# Substitutions in a minibinder against a Bacillales phosphoesterase

The target is a phosphoesterase from Bacillales.

Target sequence: MKLLVVSDSHGLENELQIISERHPEAEMLIHCGDSELEMTHLAMTGYQGVAGNCDWPGAGYPNDRIIDLEDGAMKVFVTHGHLYNVKMTEMNLIYKAEEVGANLVCFGHTHYAGSEQTNGMIVLNPGSIRMPRGRKEPTYALLDWDRSKRQLSLEFYTPKGEKVSALGAVYQL

Starting binder sequence: SKERLKMIKDIVKYKYEKIEEELEYKIDQLKGIDPELAEKVKKEVEKLLKELKEFLKKALKKLYKAFGNDDDLDDLDNF

Co-folded model of the target and the binder:
């Protein structure tokens, strides 16, 4: 099963559509917030979005999403992260994710692309497709969940579709 | 009403955070061009943003005291 994870697009429209069309194999499209678009905007079509700190309060997004995949084999917690103070520490985010029983945490806000495994969870920030920090490349992530192996593979791409190999990872759950 | 005061606080917070995000990004871009200037600008911008945040919090506290309850002041802890 493949998941597409995008974040912090900050008003980009065409790039969201180009990215979703590049990966028709993705069964789930996740946006971790700061789209600066209303939830019903055409560019957000197909994306499961959450509210970021730069989103209009009335834009229609929930603060968090809990997504059950493959009949509960994988639970995904999606948040922007600003409500959990992720610029200072990931501790509150990790605590909340453990409370809800998440296997995968997708967040944004910091614009720092990366992933890690902590307390049995995979914690992913896809970075920003517009305003990258830490690295020069704008990024998004494509995830491949292999239920039989219980393995999650992550690849990062630029909005133009170029792989950012240094950010790739494979995790065992 | 309590709901209207919370909406005003949320809108003010939203506007502040948009300004903060754009300035932080532009400072990061400047760092790639002139890192010494970027550090000087960063320090001055952080000072100004802190002062603005404190001003906005004080203004919101006045509104909460004028049109709300003192118990509602906890809403401002998130700002």
């Amino acid at each position: 099963m493949k998941l597409l994870v995008v974040s912090d697009s900050h008003g980009l429209e065409n790039e969201l559509q180009i990215i979703s069309e590049r990966h028709p194999e993705a069964e789930m499209l996740i946006h971790c917030g700061d789209s600066e678009l209303e939830m019903t905007h055409l560019a957000m079509t197909g994306y499961q979005g959450v509210a970021g700190n730069c989103d209009w309060p009335g834009a229609g997004y929930p603060n968090d999403r809990i997504i059950d995949l493959e009949d509960g084999a994988m639970k995904v917690f999606v948040t922007h992260g600003h409500l959990y103070n992720v610029k200072m520490t990931e501790m509150n985010l990790i605590y909340k994710a453990e409370e809800v029983g998440a296997n995968l945490v997708c967040f944004g806000h910091t614009h720092y692309a990366g992933s890690e495994q902590t307390n049995g969870m995979i914690v992913l920030n896809p970075g920003s497709i517009r305003m990258p920090r830490g690295r020069k490349e704008p990024t998004y992530a494509l995830l491949d969940w292999d239920r039989s192996k219980r393995q999650l593979s992550l690849e990062f791409y630029t909005p133009k579709g170029e792989k950012v190999s240094a950010l790739g990872a494979v995790y065992q759950l | 009403s309590k709901e209207r005061l919370k909406m005003i606080k949320d809108i003010v917070k939203y506007k502040y955070e948009k300004i903060e995000e754009e300035l932080e990004y532009k400072i990061d871009q400047l760092k790639g061009i002139d890192p010494e200037l970027a550090e000087k600008v960063k320090k001055e911008v952080e000072k100004l943003l802190k002062e603005l945040k404190e001003f906005l919090k004080k203004a919101l506290k006045k509104l909460y005291k004028a049109f709300g309850n003192d118990d509602d002041l906890d809403d401002l802890d998130n700002f």

All structures and binding outcomes here are computer predictions, not measurements.

## Trial 1: K18Y

K18, on the binder's first helix, forms a salt bridge with target E36 and rests against target C54. Substituting tyrosine is predicted to weaken binding, so the starting design remains the running best. The variant cannot be placed reliably on the target, leaving its contacts unknown. A rigid ring may be too bulky for this spot.

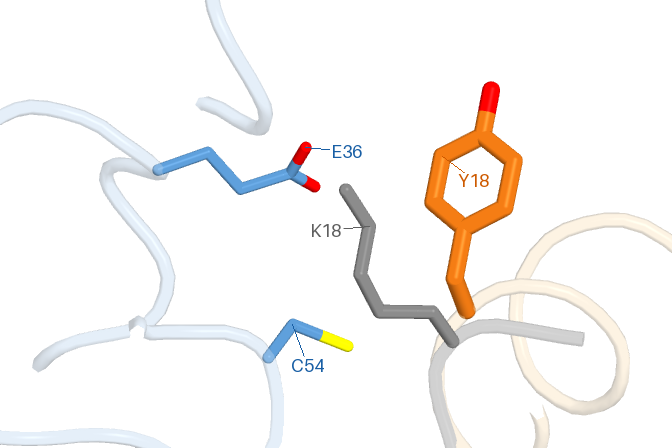
K18Y beside target E36 and C54, with the old side chain in gray, the new one in orange and target residues in blue. In every panel, a dashed line is a polar contact in that particular model; the text goes by what most predictions agree on, which may be fewer bonds.

## Trial 2: Y25F

Binder Y25 lies against target M131, and phenylalanine removes only its hydroxyl. Predicted binding is essentially unchanged, and tyrosine stays. F25 still meets M131, which suggests that the ring makes this contact without help from the hydroxyl.

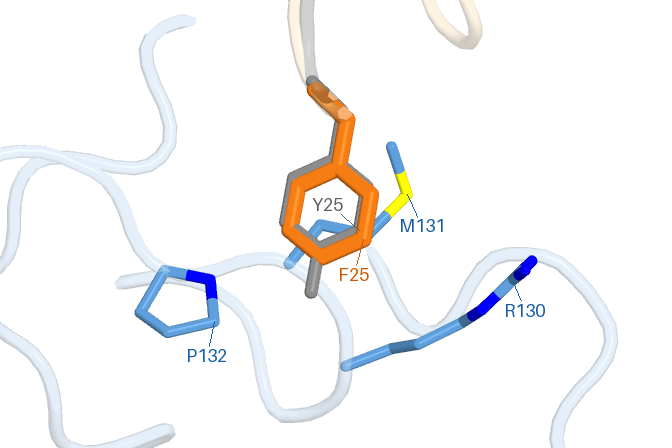
Y25F with target R130, M131 and P132.

## Trial 3: K18Q

Neutral glutamine replaces the binder lysine that pairs with target E36 and touches C54. The variant ranks better and becomes the running best.

Q18 stays against both target residues and hydrogen-bonds to the C54 backbone. Elsewhere, binder M7 meets target W56, binder E22 forms a salt bridge with target R130, and binder Y25 reaches target P132. Binder E21 also loses its close approach to the like-charged target D8. A shorter side chain bonding to the loop backbone probably lets the whole helix sit more comfortably.

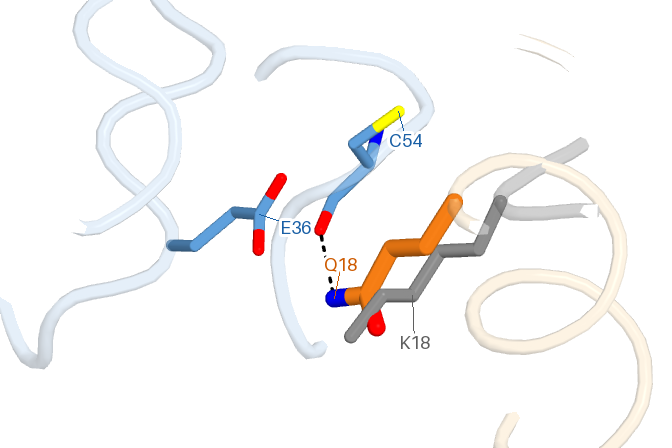
K18Q with target E36 and C54.

## Trial 4: E22P

Binder E22, now paired with target R130, becomes proline. Predicted binding is sharply reduced, and the substitution is dropped. P22 makes no lasting target contact, binder Q18 loses its packing against target E36 and C54, and binder M7 leaves target W56. Proline lacks the backbone NH needed for helical hydrogen bonding, so a distorted helix could explain losses this widespread.

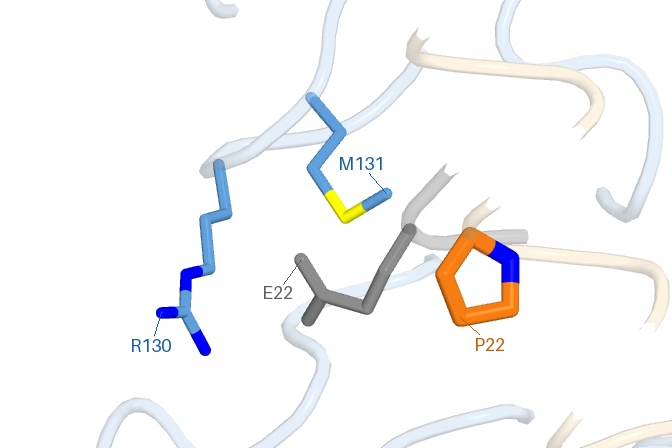
E22P with target R130 and M131.

## Trial 5: Q18R

Arginine replaces binder Q18, which touches target E36 and bonds to the backbone of target C54. This ranks far worse, so glutamine is retained. R18 makes a salt bridge with E36 and still touches C54, but the backbone hydrogen bond is gone. Binder M7 loses target W56, while binder E21 gains a hydrogen bond to target N53. Taken with lysine and tyrosine, this suggests that a compact amide suits the site more than a longer or bulkier group, even one with complementary charge.

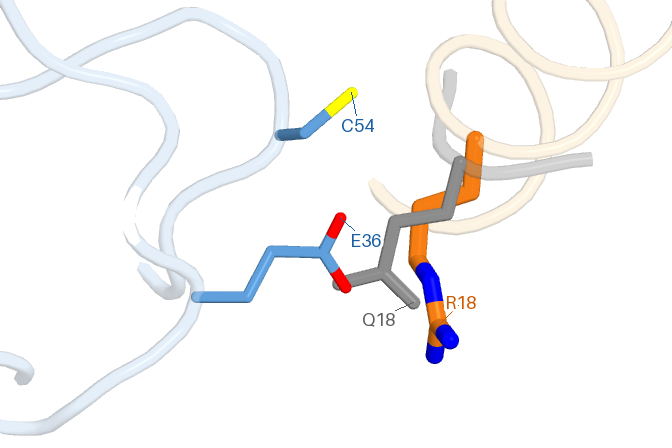
Q18R with target E36 and C54.

## Trial 6: E22D

Aspartate shortens binder E22, the partner of target R130, while preserving its charge. The substitution is predicted to weaken binding and is not kept.

D22 only grazes target M131, and binder M7 loses target W56. Binder E21 trades packing against target H10 for hydrogen bonds to target N53 and H109, and comes near the acidic target D8. That repulsion, or aspartate's low helix propensity, may contribute. The missing salt bridge need not be the cause.

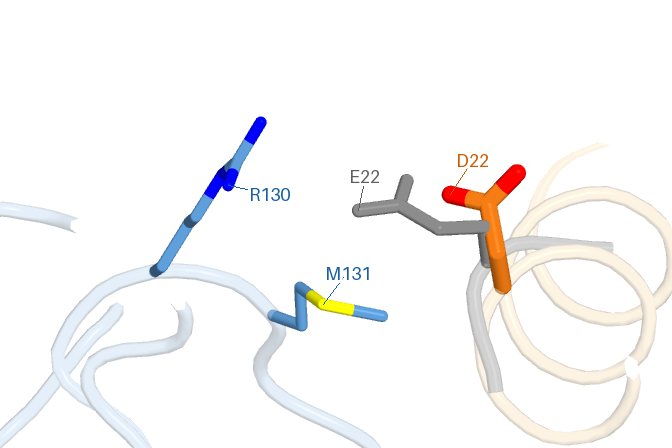
E22D with target R130 and M131.

## Trial 7: E17L

Binder E17 rests against target N53 and hydrogen-bonds to it. With leucine there, the design ranks about the same, and the running best stands. L17 makes only glancing contact with target N53 and C54. Binder D10 loses target P57, and binder E21 and E24 lose their salt bridges to target K87. These interactions apparently add little, or leucine's preference for helices offsets their loss.

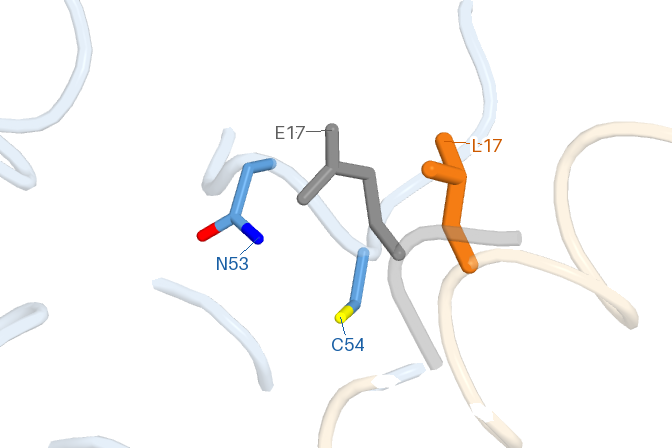
E17L with target N53 and C54.

## Trial 8: Y14A

Binder Y14 spreads across target loop residues C54, D55, W56 and P57, and alanine cuts it back to a methyl group. Predicted binding is improved, making this the running best. A14 touches only target W56, so the contacts alone do not explain the gain. Perhaps the ring crowds the loop, or alanine steadies the helix.

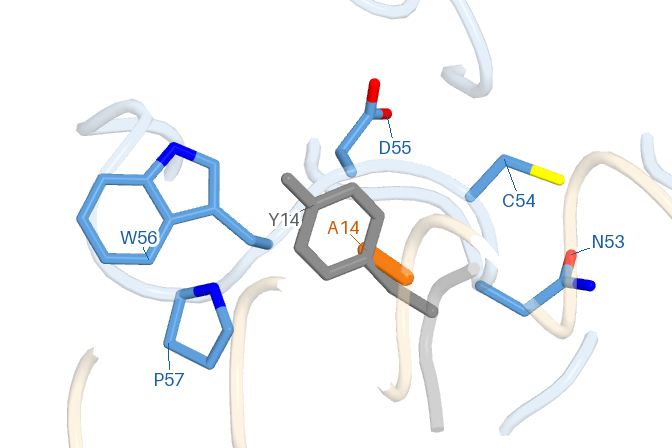
Y14A with target N53, C54, D55, W56 and P57.

## Trial 9: D10N, A14D and D28G

These substitutions come together along the binder's first helix, where D10 touches target P57, A14 touches target W56 and D28 touches target R133. The combination ranks far worse and is discarded. No reliable bound arrangement emerges for it. A carboxylate beside W56 could be costly to bury, and glycine could loosen the helix, but no single substitution can be blamed.

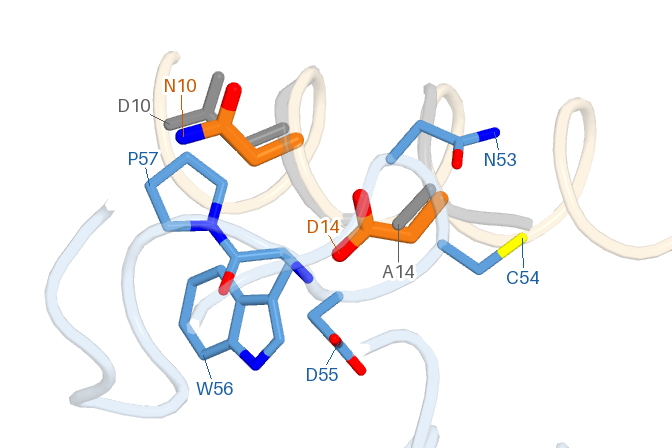
A14D and D10N, overlaid on the earlier design's pose, with target N53, C54, D55, W56 and P57.

## Trial 10: E22S

Small, neutral serine replaces binder E22, which is salt-bridged to target R130. Predicted binding is about the same, so the running best keeps E22. S22 merely brushes target M131, and binder E21 loses its packing against target H10. The salt bridge therefore looks dispensable, and the results with proline and aspartate probably have other causes.

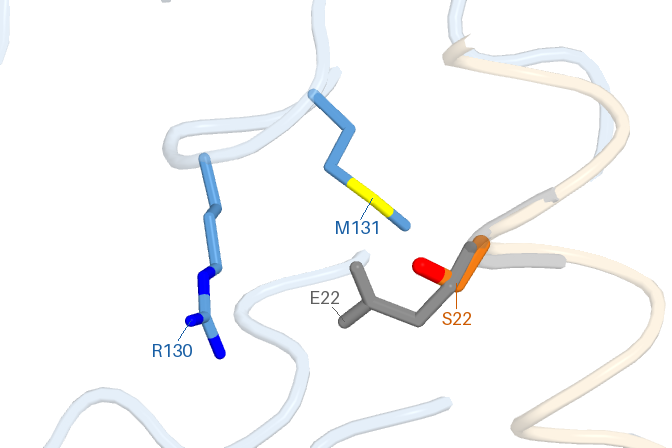
E22S with target R130 and M131.

## Trial 11: D10G, E17N and E22R

Before these substitutions, binder D10 touches target P57, binder E17 bonds to target N53 and touches C54, and binder E22 pairs with target R130. Together, the changes are predicted to strengthen binding, and all enter the running best.

G10 lightly contacts target W56 and P57. N17 sits against target N53 and C54, hydrogen-bonding to the N53 backbone. R22 bonds to the backbone of target H10 and forms a salt bridge with target E36, though it lies near the positive R130. Binder M7 shifts from target W56 to G58. The new polar contacts may outweigh the repulsion, but this trial cannot divide the credit.

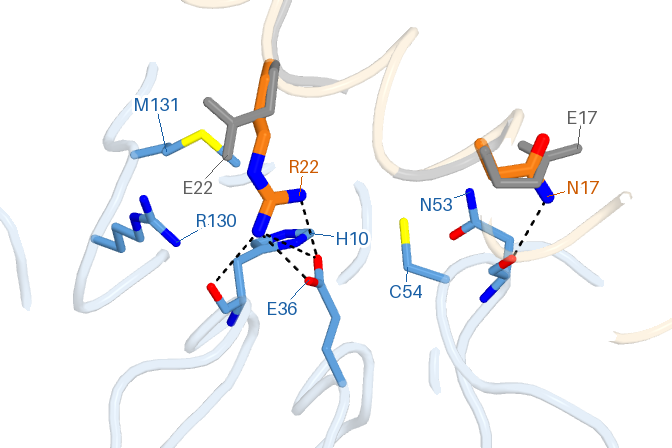
E17N and E22R with target H10, E36, N53, C54, R130 and M131.

## Trial 12: N17D

Binder N17, bonded to the backbone of target N53 and touching C54, becomes the similarly shaped but charged aspartate. The ranking hardly moves, and N17 stays. D17 still touches and hydrogen-bonds to N53 but leaves C54, which binder A14 now contacts. Position 17 seems fairly indifferent to negative charge.

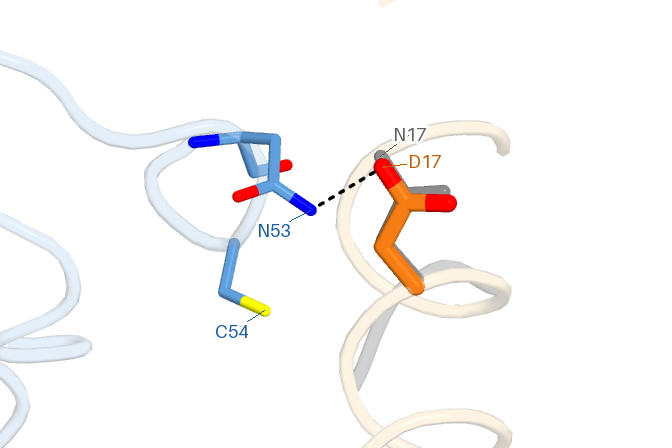
N17D with target N53 and C54.

## Trial 13: R22L

Leucine replaces binder R22, which engages target H10 and E36 while sitting near R130. Predicted binding is effectively unchanged, so arginine remains. L22 only skims target R130 and M131, while binder E21 exchanges packing against target H10 for hydrogen bonds to H10 and N53. Those bonds and relief from charge repulsion may compensate, or arginine may contribute less than its contacts suggest.

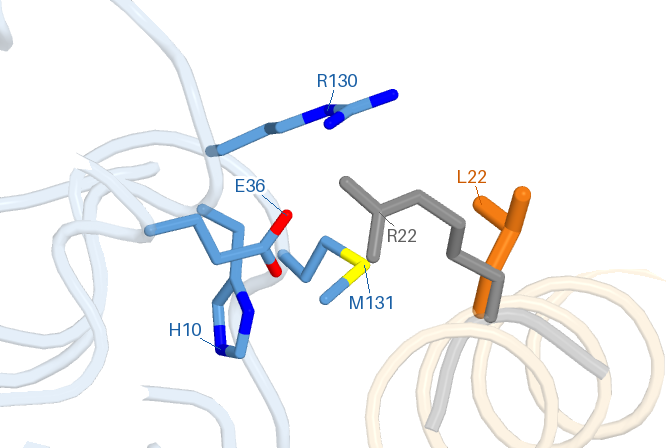
R22L with target H10, E36, R130 and M131.

## Trial 14: Y25L

Binder Y25 lies across target M131 and P132, and leucine offers a hydrophobic side chain without the ring. The variant ranks worse and is set aside. L25 keeps M131 but misses P132, and binder D28 loses contact with target R133. Since phenylalanine is tolerated in the starting design, a broad aromatic face is probably what suits this loop.

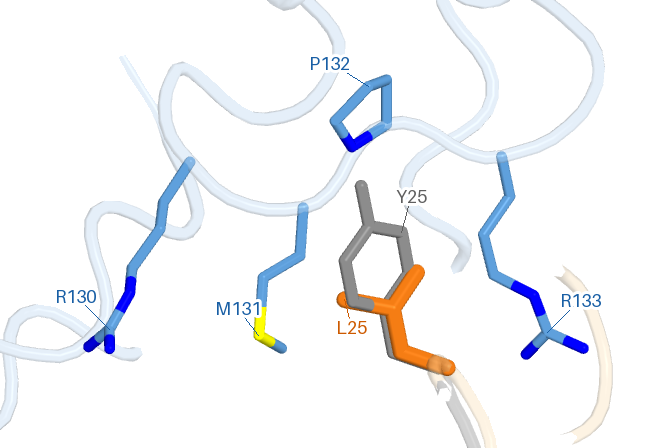
Y25L with target R130, M131, P132 and R133.

## Trial 15: M7F

Binder M7, resting on target P57 and G58, becomes phenylalanine. The design ranks about level with the running best, which keeps methionine. F7 touches the same residues, suggesting that either nonpolar side chain can cover this patch.

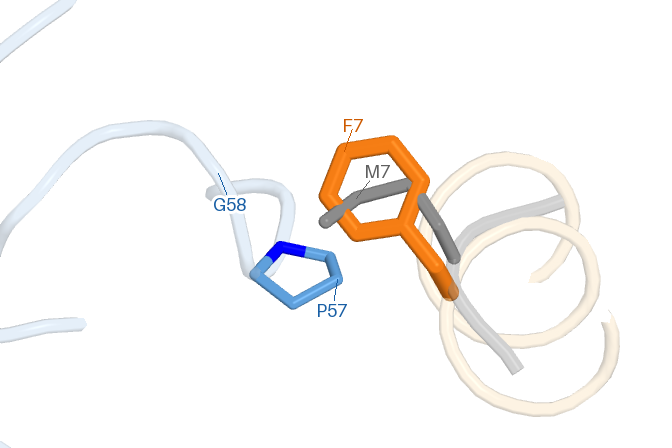
M7F with target P57 and G58.

## The design with D10G, Y14A, E17N, K18Q and E22R

The overall best is the design from trial 11. It ranks far better than the start, and its interface is predicted with confidence.

Final binder sequence: SKERLKMIKGIVKAKYNQIEERLEYKIDQLKGIDPELAEKVKKEVEKLLKELKEFLKKALKKLYKAFGNDDDLDDLDNF

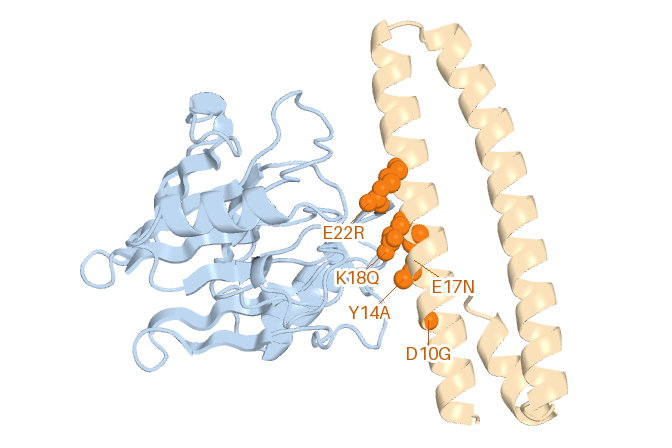
The whole final complex, with the target in pale blue, the binder in pale orange and side chains that differ from the start as orange spheres.

## What this target wants from a binder

The predictions favor a helix laid across the target's loops. The clearest preferences on the binder are glutamine at 18, bonding to the target C54 backbone, a small alanine at 14 against target W56, and an aromatic ring at 25 beside target M131 and P132.

Binder position 7 accepts methionine or phenylalanine, while 17 and 22 tolerate varied chemistry. G10, N17 and R22 are favored as a set, with no individual benefit established. Binder E21 contacts target H10, C54 and H111, and binder D28 meets target R133, but neither is tested alone.

The predictions argue against tyrosine or arginine at 18, proline or aspartate at 22, leucine at 25, and the combination of D10N, A14D and D28G. Overall, they appear to favor a comfortable fit and an intact helix over any particular salt bridge.